Designing an antibody against a Deinococcus DUF3197 protein

How does an antibody grip a surface where greasy and charged side chains lie side by side? This site on a DUF3197 domain-containing protein from Deinococcus mixes leucines, valines and alanines with arginines and glutamates. A binder has to cover the nonpolar parts without stranding a charge away from water.

Every structure and binding effect here is computed rather than measured.

The target sequence: MTFTRLLPDTLGFSGAPEATLKAVLTRFQGSDLAGARLILLTDRQGERSVARYAALIELPSRGTADSVALALSAPAFGPHYGPAGTAALLELVQWAETNGLPLRETVLSGPEFHRLSDEPSEAEVRHLIAASSPSDPGIYTTGKNVTAGL

The starting antibody variable domains: VH: EVQLQQSGPGLVKPSQTLSLTCAISGDSINSPKAHWNWIRQSPSRGLEWLGRTNPYLSGANDYAVSVKSRITINPDTSKNQFSLQLNSVTPEDTAVYYCARIKFIFFPGPGGPVEMVWGQGTMVTVSS VL: QAVVTQPASVSGSPGQSITISCTGTSSDIGRLFFVSWYQQHPGKAPKLIIYEDSFRSSGISYRFSGSKSGNTASLTISGLQAEDEANYYCSSTGKDDSFGGGTKVTVL

Folding the sequences together gives this model.
């Protein structure tokens, strides 16, 4: 029997940008990231200038490991968490670019975003991934595009 | 009740551009969780997903690899519509084309349903 | 070719059970991705019958059941009836969204 655990690892602490960024980067230090993707889970709260984010990293199984194929950060990124939150988002996106991870985004309502703290099930994570759309890293790495939402 | 109404020509000559429009009633194209899709169906290929847009999200679209170089999907928020343009068509593009709204619901219960609404379909023949 | 593969046809007698398979690679249909099943009668748009591998859409008979094991999803129709004669498509949210080639179900 080869049942593999797909439950996301939850990394970092809610509202702690620097600690959460460190937890994410440390988790993947030395990892083979071929085929990985970064999905930013967002509650826009109306506009990107106050948005909050959690990071979901999808790493395809290599067929032999029982390692976690998913990692979920605590909600800690973006301008909702002040300048530190904005800076942590920038660094996270730059890390993804440097390592060749395509960037995607999934929008959630406030209550749905809050539910992320309760460790979503595998099925819930699969829905978040399926609902994502491609995103341009430039949206997060330049100041002028933080208000580009509708 | 959400309805999708398709329009566009049923005959297109090879090398021209196939253009179809999907008009939305009962929902807004800007619905945050809605993805607005084009899907086609032919006897030889069955159902084939072509691409989708969600104008509320980052503005980039997902397109199927097989058509990525030829396809454009454009939302028009002022008319509550979205369009398909498929360039340089060949007889292999002959199909019934459907627009569809696919909407994801998260977290209440097991994953929540994928809600789908389909347009009526448009038969497009690519022939001289 | 289709990223996920279905048999071209399956047949059964009234009252029997039939199973339709949908198979792909782990990046197309693996455990991180879910499978949906659609029923299509001639001249009509497809109708979603199973989502998230195994859940029935609202109003779908309990005779329809879905499952997924490894890189293979299955749709089982028990108590086969004449109205089940249709085309059936699987769809996966793998690396690229994709449909199988479809399976024509014939009720003998």
């Amino acid at each position: 029997m080869t049942f593999t655990r797909l439950l996301p690892d939850t990394l970092g602490f809610s509202g702690a940008p620097e600690a959460t960024l460190k937890a994410v980067l440390t988790r993947f230090q030395g990892s083979d990231l071929a085929g990985a993707r970064l999905i930013l889970l967002t509650d826009r709260q109306g506009e990107r200038s106050v948005a909050r984010y959690a990071a979901l990293i999808e790493l395809p199984s290599r067929g032999t490991a029982d390692s976690v194929a998913l990692a979920l950060s605590a909600p800690a990124f973006g301008p909702h968490y002040g300048p530190a939150g904005t800076a942590a988002l920038l660094e996270l996106v730059q890390w993804a670019e440097t390592n060749g991870l395509p960037l995607r985004e999934t929008v959630l309502s406030g209550p749905e975003f809050h539910r992320l703290s309760d460790e979503p099930s595998e099925a819930e994570v699969r829905h978040l991934i399926a609902a994502s759309s491609p995103s341009d890293p430039g949206i997060y790495t330049t100041g002028k595009n933080v208000t580009a939402g509708l | 009740e959400v309805q999708l109404q398709q329009s566009g020509p049923g005959l297109v000559k090879p090398s021209q551009t196939l253009s179809l429009t999907c008009a939305i009633s009962g929902d807004s194209i800007n619905s945050p969780k809605a993805h607005w899709n084009w899907i086609r169906q032919s006897p030889s290929r069955g159902l084939e997903w072509l691409g989708r847009t969600n104008p509320y999200l980052s503005g980039a679209n997902d397109y199927a690899v097989s058509v990525k170089s030829r396809i454009t999907i454009n939302p028009d928020t002022s008319k509550n519509q979205f369009s398909l343009q498929l360039n340089s068509v060949t007889p292999e593009d002959t199909a019934v084309y459907y627009c569809a709204r696919i909407k994801f619901i998260f977290f209440p219960g097991p994953g929540g349903p994928v809600e789908m609404v389909w347009g009526q379909g448009t038969m497009v023949t690519v022939s001289s | 070719q289709a990223v996920v593969t279905q048999p071209a046809s399956v047949s059964g007698s009234p009252g029997q059970s039939i199973t339709i398979s949908c198979t792909g690679t782990s990046s197309d249909i693996g455990r991180l991705f879910f499978v949906s099943w659609y029923q299509q009668h001639p001249g009509k748009a497809p109708k979603l019958i199973i989502y998230e591998d195994s859940f029935r859409s609202s109003g779908i008979s309990y005779r329809f059941s879905g499952s997924k094991s490894g890189n293979t999803a299955s749709l089982t129709i028990s108590g086969l009836q004449a109205e089940d004669e249709a085309n059936y498509y699987c769809s996966s949210t793998g690396k690229d969204d994709s449909f199988g080639g479809g399976t024509k179900v014939t009720v003998l």

Numbering runs sequentially along each chain, without an antibody numbering scheme. Binder residues are marked heavy-chain or light-chain, and all others belong to the target.

At the start, heavy-chain F104 rests on A130 and A131, and heavy-chain F107 on E112, R115, L116 and E124. Light-chain L32 touches E58 and L70, while light-chain D53 pairs with R126. Does heavy-chain F104H+F107L with light-chain L32R+D53E improve binding? No, predicted binding is far worse. No reliable bound arrangement emerges, so the contacts cannot say which swap is responsible.

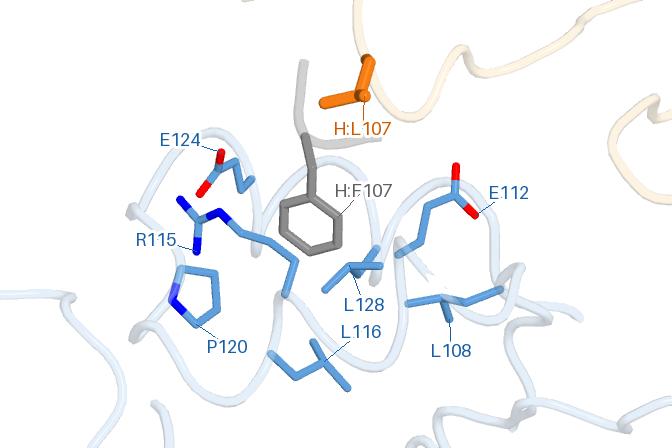
Heavy-chain F107L, laid onto the earlier design's pose near E112, R115, L116 and E124, with the old side chain gray, the new one orange and target residues blue. Only one of the repeated predictions is pictured each time, with dashes for its possible hydrogen bonds; the text counts only contacts that most of the models share.

Heavy-chain P55, in CDR-H2, has no lasting target contact. Is P55W affinity-enhancing, affinity-reducing or neutral? It is predicted to be strongly affinity-reducing, and the complex cannot be modelled with confidence. Perhaps proline holds the loop in shape, or tryptophan is too bulky here.

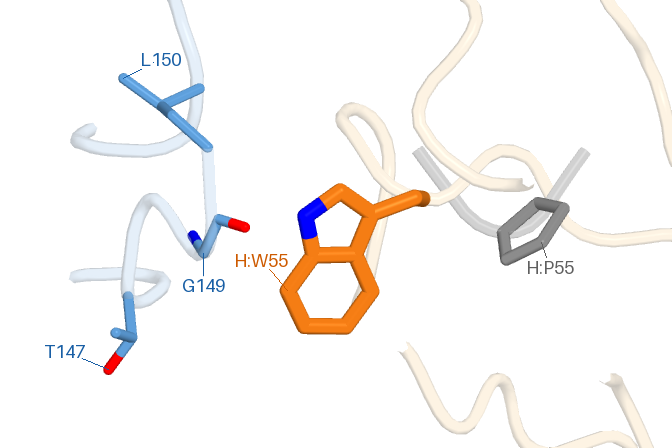
Heavy-chain P55W with target T147, G149 and L150.

Return to heavy-chain F104, on A130 and A131, and heavy-chain F107, on the patch around L116. Would you expect F104L+F107N to destabilise the complex? Yes, it is predicted to be less stable. Leucine keeps both alanine contacts, but asparagine only grazes E124, and neighbouring heavy-chain F106 loses T106 and A131. Uncovering that patch is a plausible cause, though the swaps are not separated.

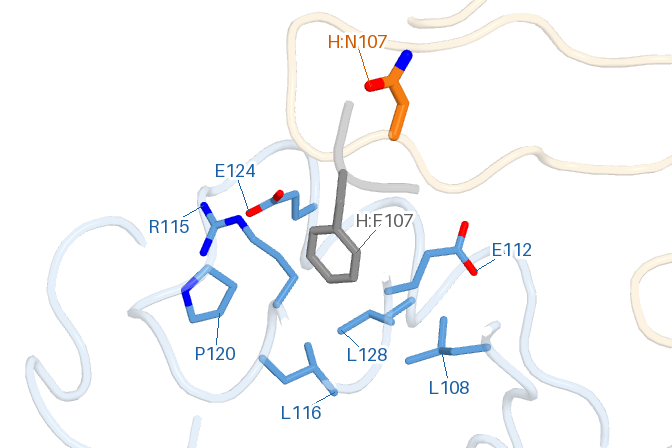
Heavy-chain F107N with target E112, R115, L116 and E124.

Heavy-chain G112 sits in CDR-H3 with no regular target contact. Does G112P help the antibody bind? Yes, predicted binding goes up, and this becomes the best design so far. Proline makes no lasting contact either, so contacts do not explain the gain. Its ring restricts the backbone and may steady the loop in a useful shape.

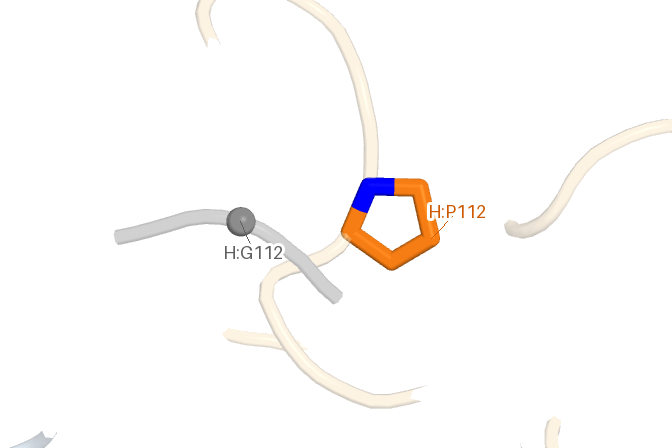
Heavy-chain G112P, with no target residue close enough to draw.

Heavy-chain Y56 lies against R44 and V107, and heavy-chain A60 brushes P134. Light-chain R31 skims R5, L6 and E122, while light-chain F55 has no steady partner. How would you categorise heavy-chain Y56F+A60G with light-chain R31Y+F55N? As affinity-enhancing in the prediction, so all four swaps are carried forward. Heavy-chain F56 keeps the old contacts and adds Q45, suggesting that the hydroxyl is dispensable. Light-chain Y31 settles against R5, while the other two positions stay peripheral. Removing a positive charge near R5 may help, but no swap can claim the credit alone.

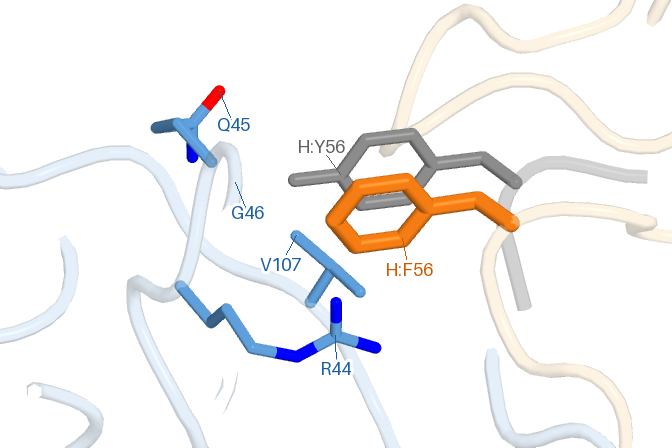
Heavy-chain Y56F with target R44, Q45, G46 and V107.

Heavy-chain K33 touches V107 and forms a salt bridge with E112, and heavy-chain G59 grazes P134, S135 and D136. Heavy-chain F106 nestles among T106, L108, E112, H127, L128 and A131, and light-chain L32 now meets R5 and E122. Should heavy-chain K33Y+G59D+F106H with light-chain L32F destabilise the complex? Yes, severely by prediction, with no dependable placement on the target. Losing the salt bridge, bringing an acid near D136 and putting a polar ring among leucines could each contribute.

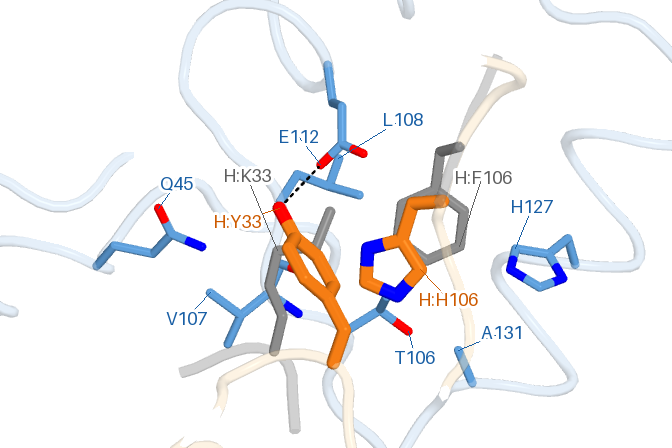
Heavy-chain F106H+K33Y with target V107, L108, E112, H127 and A131.

Heavy-chain I105 only brushes E112 and H127, and light-chain K95 has no consistent contact. Does heavy-chain I105S with light-chain K95D make a better binder? Yes, predicted binding rises, and both swaps join the best design so far. Heavy-chain S105 hydrogen-bonds to H127 through its backbone, and light-chain D95 forms salt bridges with R37 and R104. Elsewhere, light-chain Y31 gains a hydrogen bond to E122, and heavy-chain R52 no longer crowds the like-charged R104. Offering an acid to two arginines makes chemical sense, although its share of the gain is unknown.

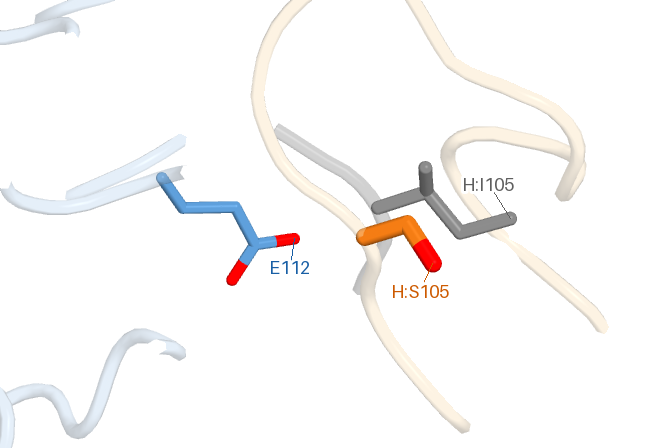
Heavy-chain I105S with target E112.

Heavy-chain H35 hydrogen-bonds to S133 and the backbone of A131, and heavy-chain F56 covers R44 and V107. Heavy-chain F107 spans E112, R115, L116, P120 and E124, while heavy-chain V114 grazes H127. Is H35Y+F56L+F107N+V114T enhancing, reducing or neutral? The computed effect is a large loss of affinity, with no trustworthy bound structure. Giving up two contacting aromatic rings and enlarging the histidine are all plausible costs that cannot be told apart.

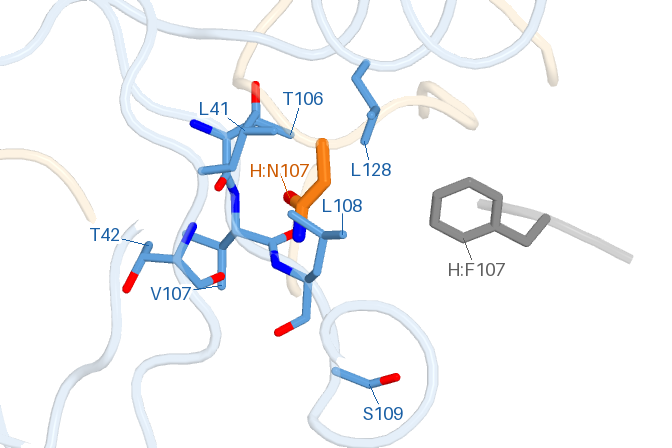
Heavy-chain F107N, laid onto the earlier design's pose, with target T106, V107, L108 and L128.

Heavy-chain P113 makes a backbone hydrogen bond to H127. Would you expect P113R to weaken the complex? Yes, modelled stability falls. Arginine gains a salt bridge with E124, but the H127 bond disappears, and light-chain L32 and F34 lose E58 and A130 respectively. Proline probably supports a loop shape worth more than an added charge pair.

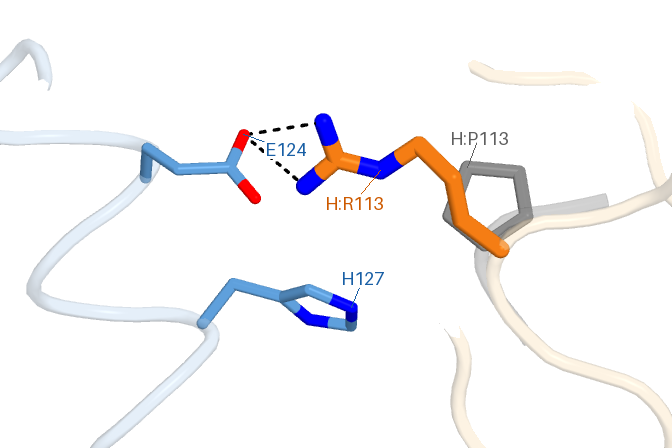
Heavy-chain P113R with target E124 and H127.

Heavy-chain L57 leans on E105 and S133, and heavy-chain P108 lightly touches R115 and E124. Does L57D+P108K strengthen binding? No, the variant is predicted to bind worse. Aspartate picks up backbone hydrogen bonds to R44 and R48 but sits close to the negative E105, while lysine finds no lasting partner. Repulsion from E105 may outweigh the new bonds, though losing the proline could also matter.

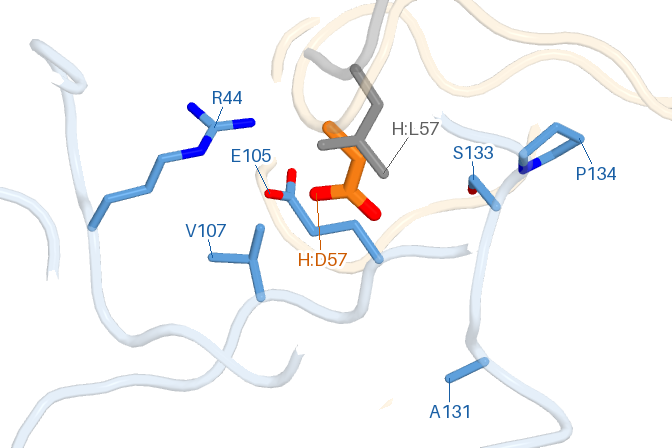
Heavy-chain L57D with target R44, E105, V107 and S133.

Start again from heavy-chain L57, on E105 and S133, and heavy-chain P108, near R115 and E124. Heavy-chain S58 skims D136 and I139, and light-chain F34 rests on R126 and A130. Which category fits heavy-chain L57Y+S58F+P108R with light-chain F34L? Roughly affinity-neutral in the prediction, so the swaps are not kept. Heavy-chain Y57 retains the old contacts and hydrogen-bonds to the V107 backbone, and heavy-chain F58 reaches R44, I139, A148 and G149. However, heavy-chain R108 finds no steady partner and light-chain L34 loses A130. Gains and losses may cancel.

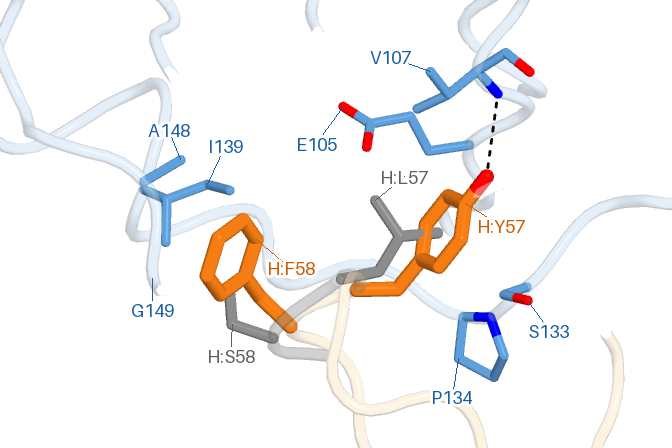
Heavy-chain L57Y+S58F with target E105, V107, S133 and I139.

Heavy-chain F106 fills the space by L108, L128 and A131, and heavy-chain F107 covers R115, L116 and P120. Is F106L+F107S likely to destabilise the complex? Yes, the predicted loss is large. Leucine still reaches H127 and L128 but gives up T106, L108 and A131, and serine merely grazes E112. The smaller side chains apparently cannot cover the same surface.

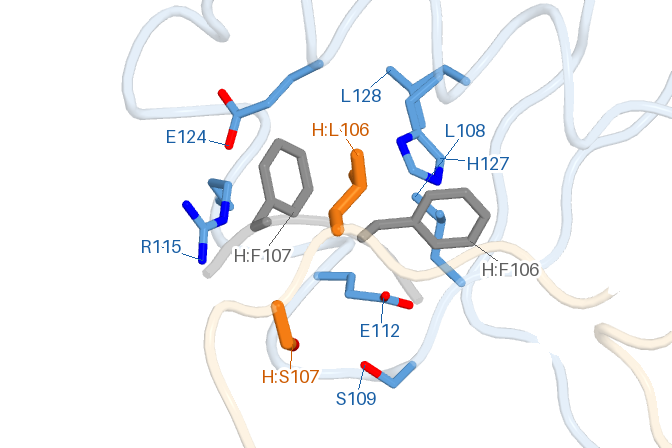
Heavy-chain F106L+F107S with target L108, E112, R115, H127 and L128.

Light-chain Y31 now touches F3, V68, E122 and R126 and hydrogen-bonds to E122, while light-chain D95 pairs with R37 and R104. Does Y31I+D95E improve binding? No, computed binding drops. Isoleucine keeps a backbone hydrogen bond to R126, but trades the ring's contacts for D66. Glutamate loses the salt bridges despite having the same charge, which suggests that length matters. Either swap could account for the drop.

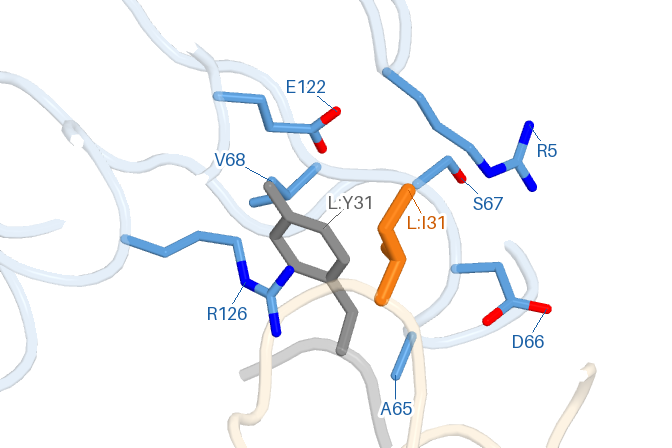
Light-chain Y31I with target D66, V68, E122 and R126.

Consider heavy-chain F107 by itself, against E112, R115, L116, P120 and E124. Is F107L affinity-enhancing, affinity-reducing or neutral? Strongly affinity-reducing, the prediction says. Leucine touches only P111 and E112, and heavy-chain S105 and P113 both lose their backbone hydrogen bonds to H127. This single swap suggests that being hydrophobic is not enough. The broad ring seems both to cover the patch and to seat the loop, which fits the poorer result of every variant that replaces it.

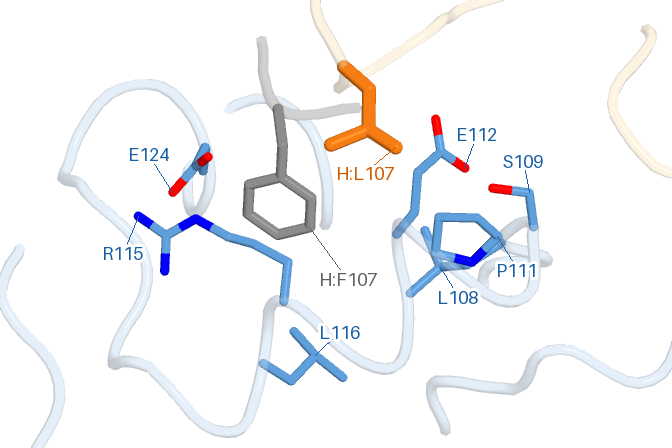
Heavy-chain F107L with target P111, E112, R115, L116 and E124.

The best design overall carries heavy-chain Y56F+A60G+I105S+G112P and light-chain R31Y+F55N+K95D. It is predicted to bind far better than the start, with a confidently modelled interface.

Its sequence: VH: EVQLQQSGPGLVKPSQTLSLTCAISGDSINSPKAHWNWIRQSPSRGLEWLGRTNPFLSGGNDYAVSVKSRITINPDTSKNQFSLQLNSVTPEDTAVYYCARIKFSFFPGPGPPVEMVWGQGTMVTVSS VL: QAVVTQPASVSGSPGQSITISCTGTSSDIGYLFFVSWYQQHPGKAPKLIIYEDSNRSSGISYRFSGSKSGNTASLTISGLQAEDEANYYCSSTGDDDSFGGGTKVTVL

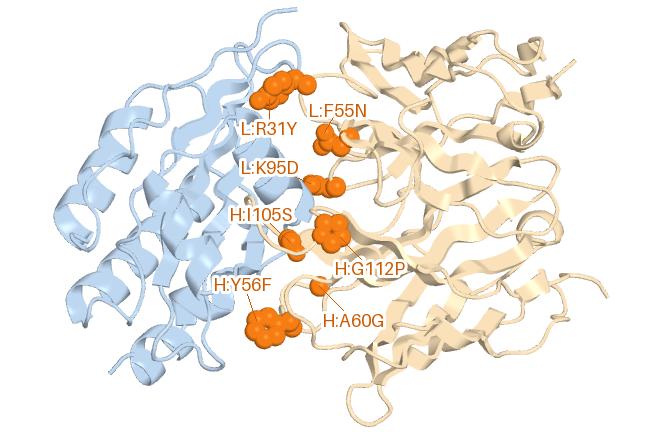
The whole final complex, with the target pale blue, the binder pale orange and side chains that differ from the start as orange spheres.

So what does this target want? The predictions favor an aromatic core in CDR-H3, most clearly heavy-chain F107 over R115, L116 and P120, with heavy-chain F106 beside it among L108, L128 and A131. They also favor prolines at heavy-chain 55, 112 and 113, probably for loop shape.

Around that core, the favored design matches charges, placing heavy-chain K33 at E112, heavy-chain D62 at R104, and the short acid of light-chain D95 at R37 and R104. Heavy-chain F56 and light-chain Y31 add ring contacts, while heavy-chain H35 and S105 supply hydrogen bonds. The evidence for these is less direct, since none is changed alone.

The predictions argue against shrinking the central phenylalanines, trading a loop proline for bulk or charge and, more tentatively, placing an acid beside E105. A new salt bridge or hydrogen bond is no sure gain when existing contacts are lost to make it.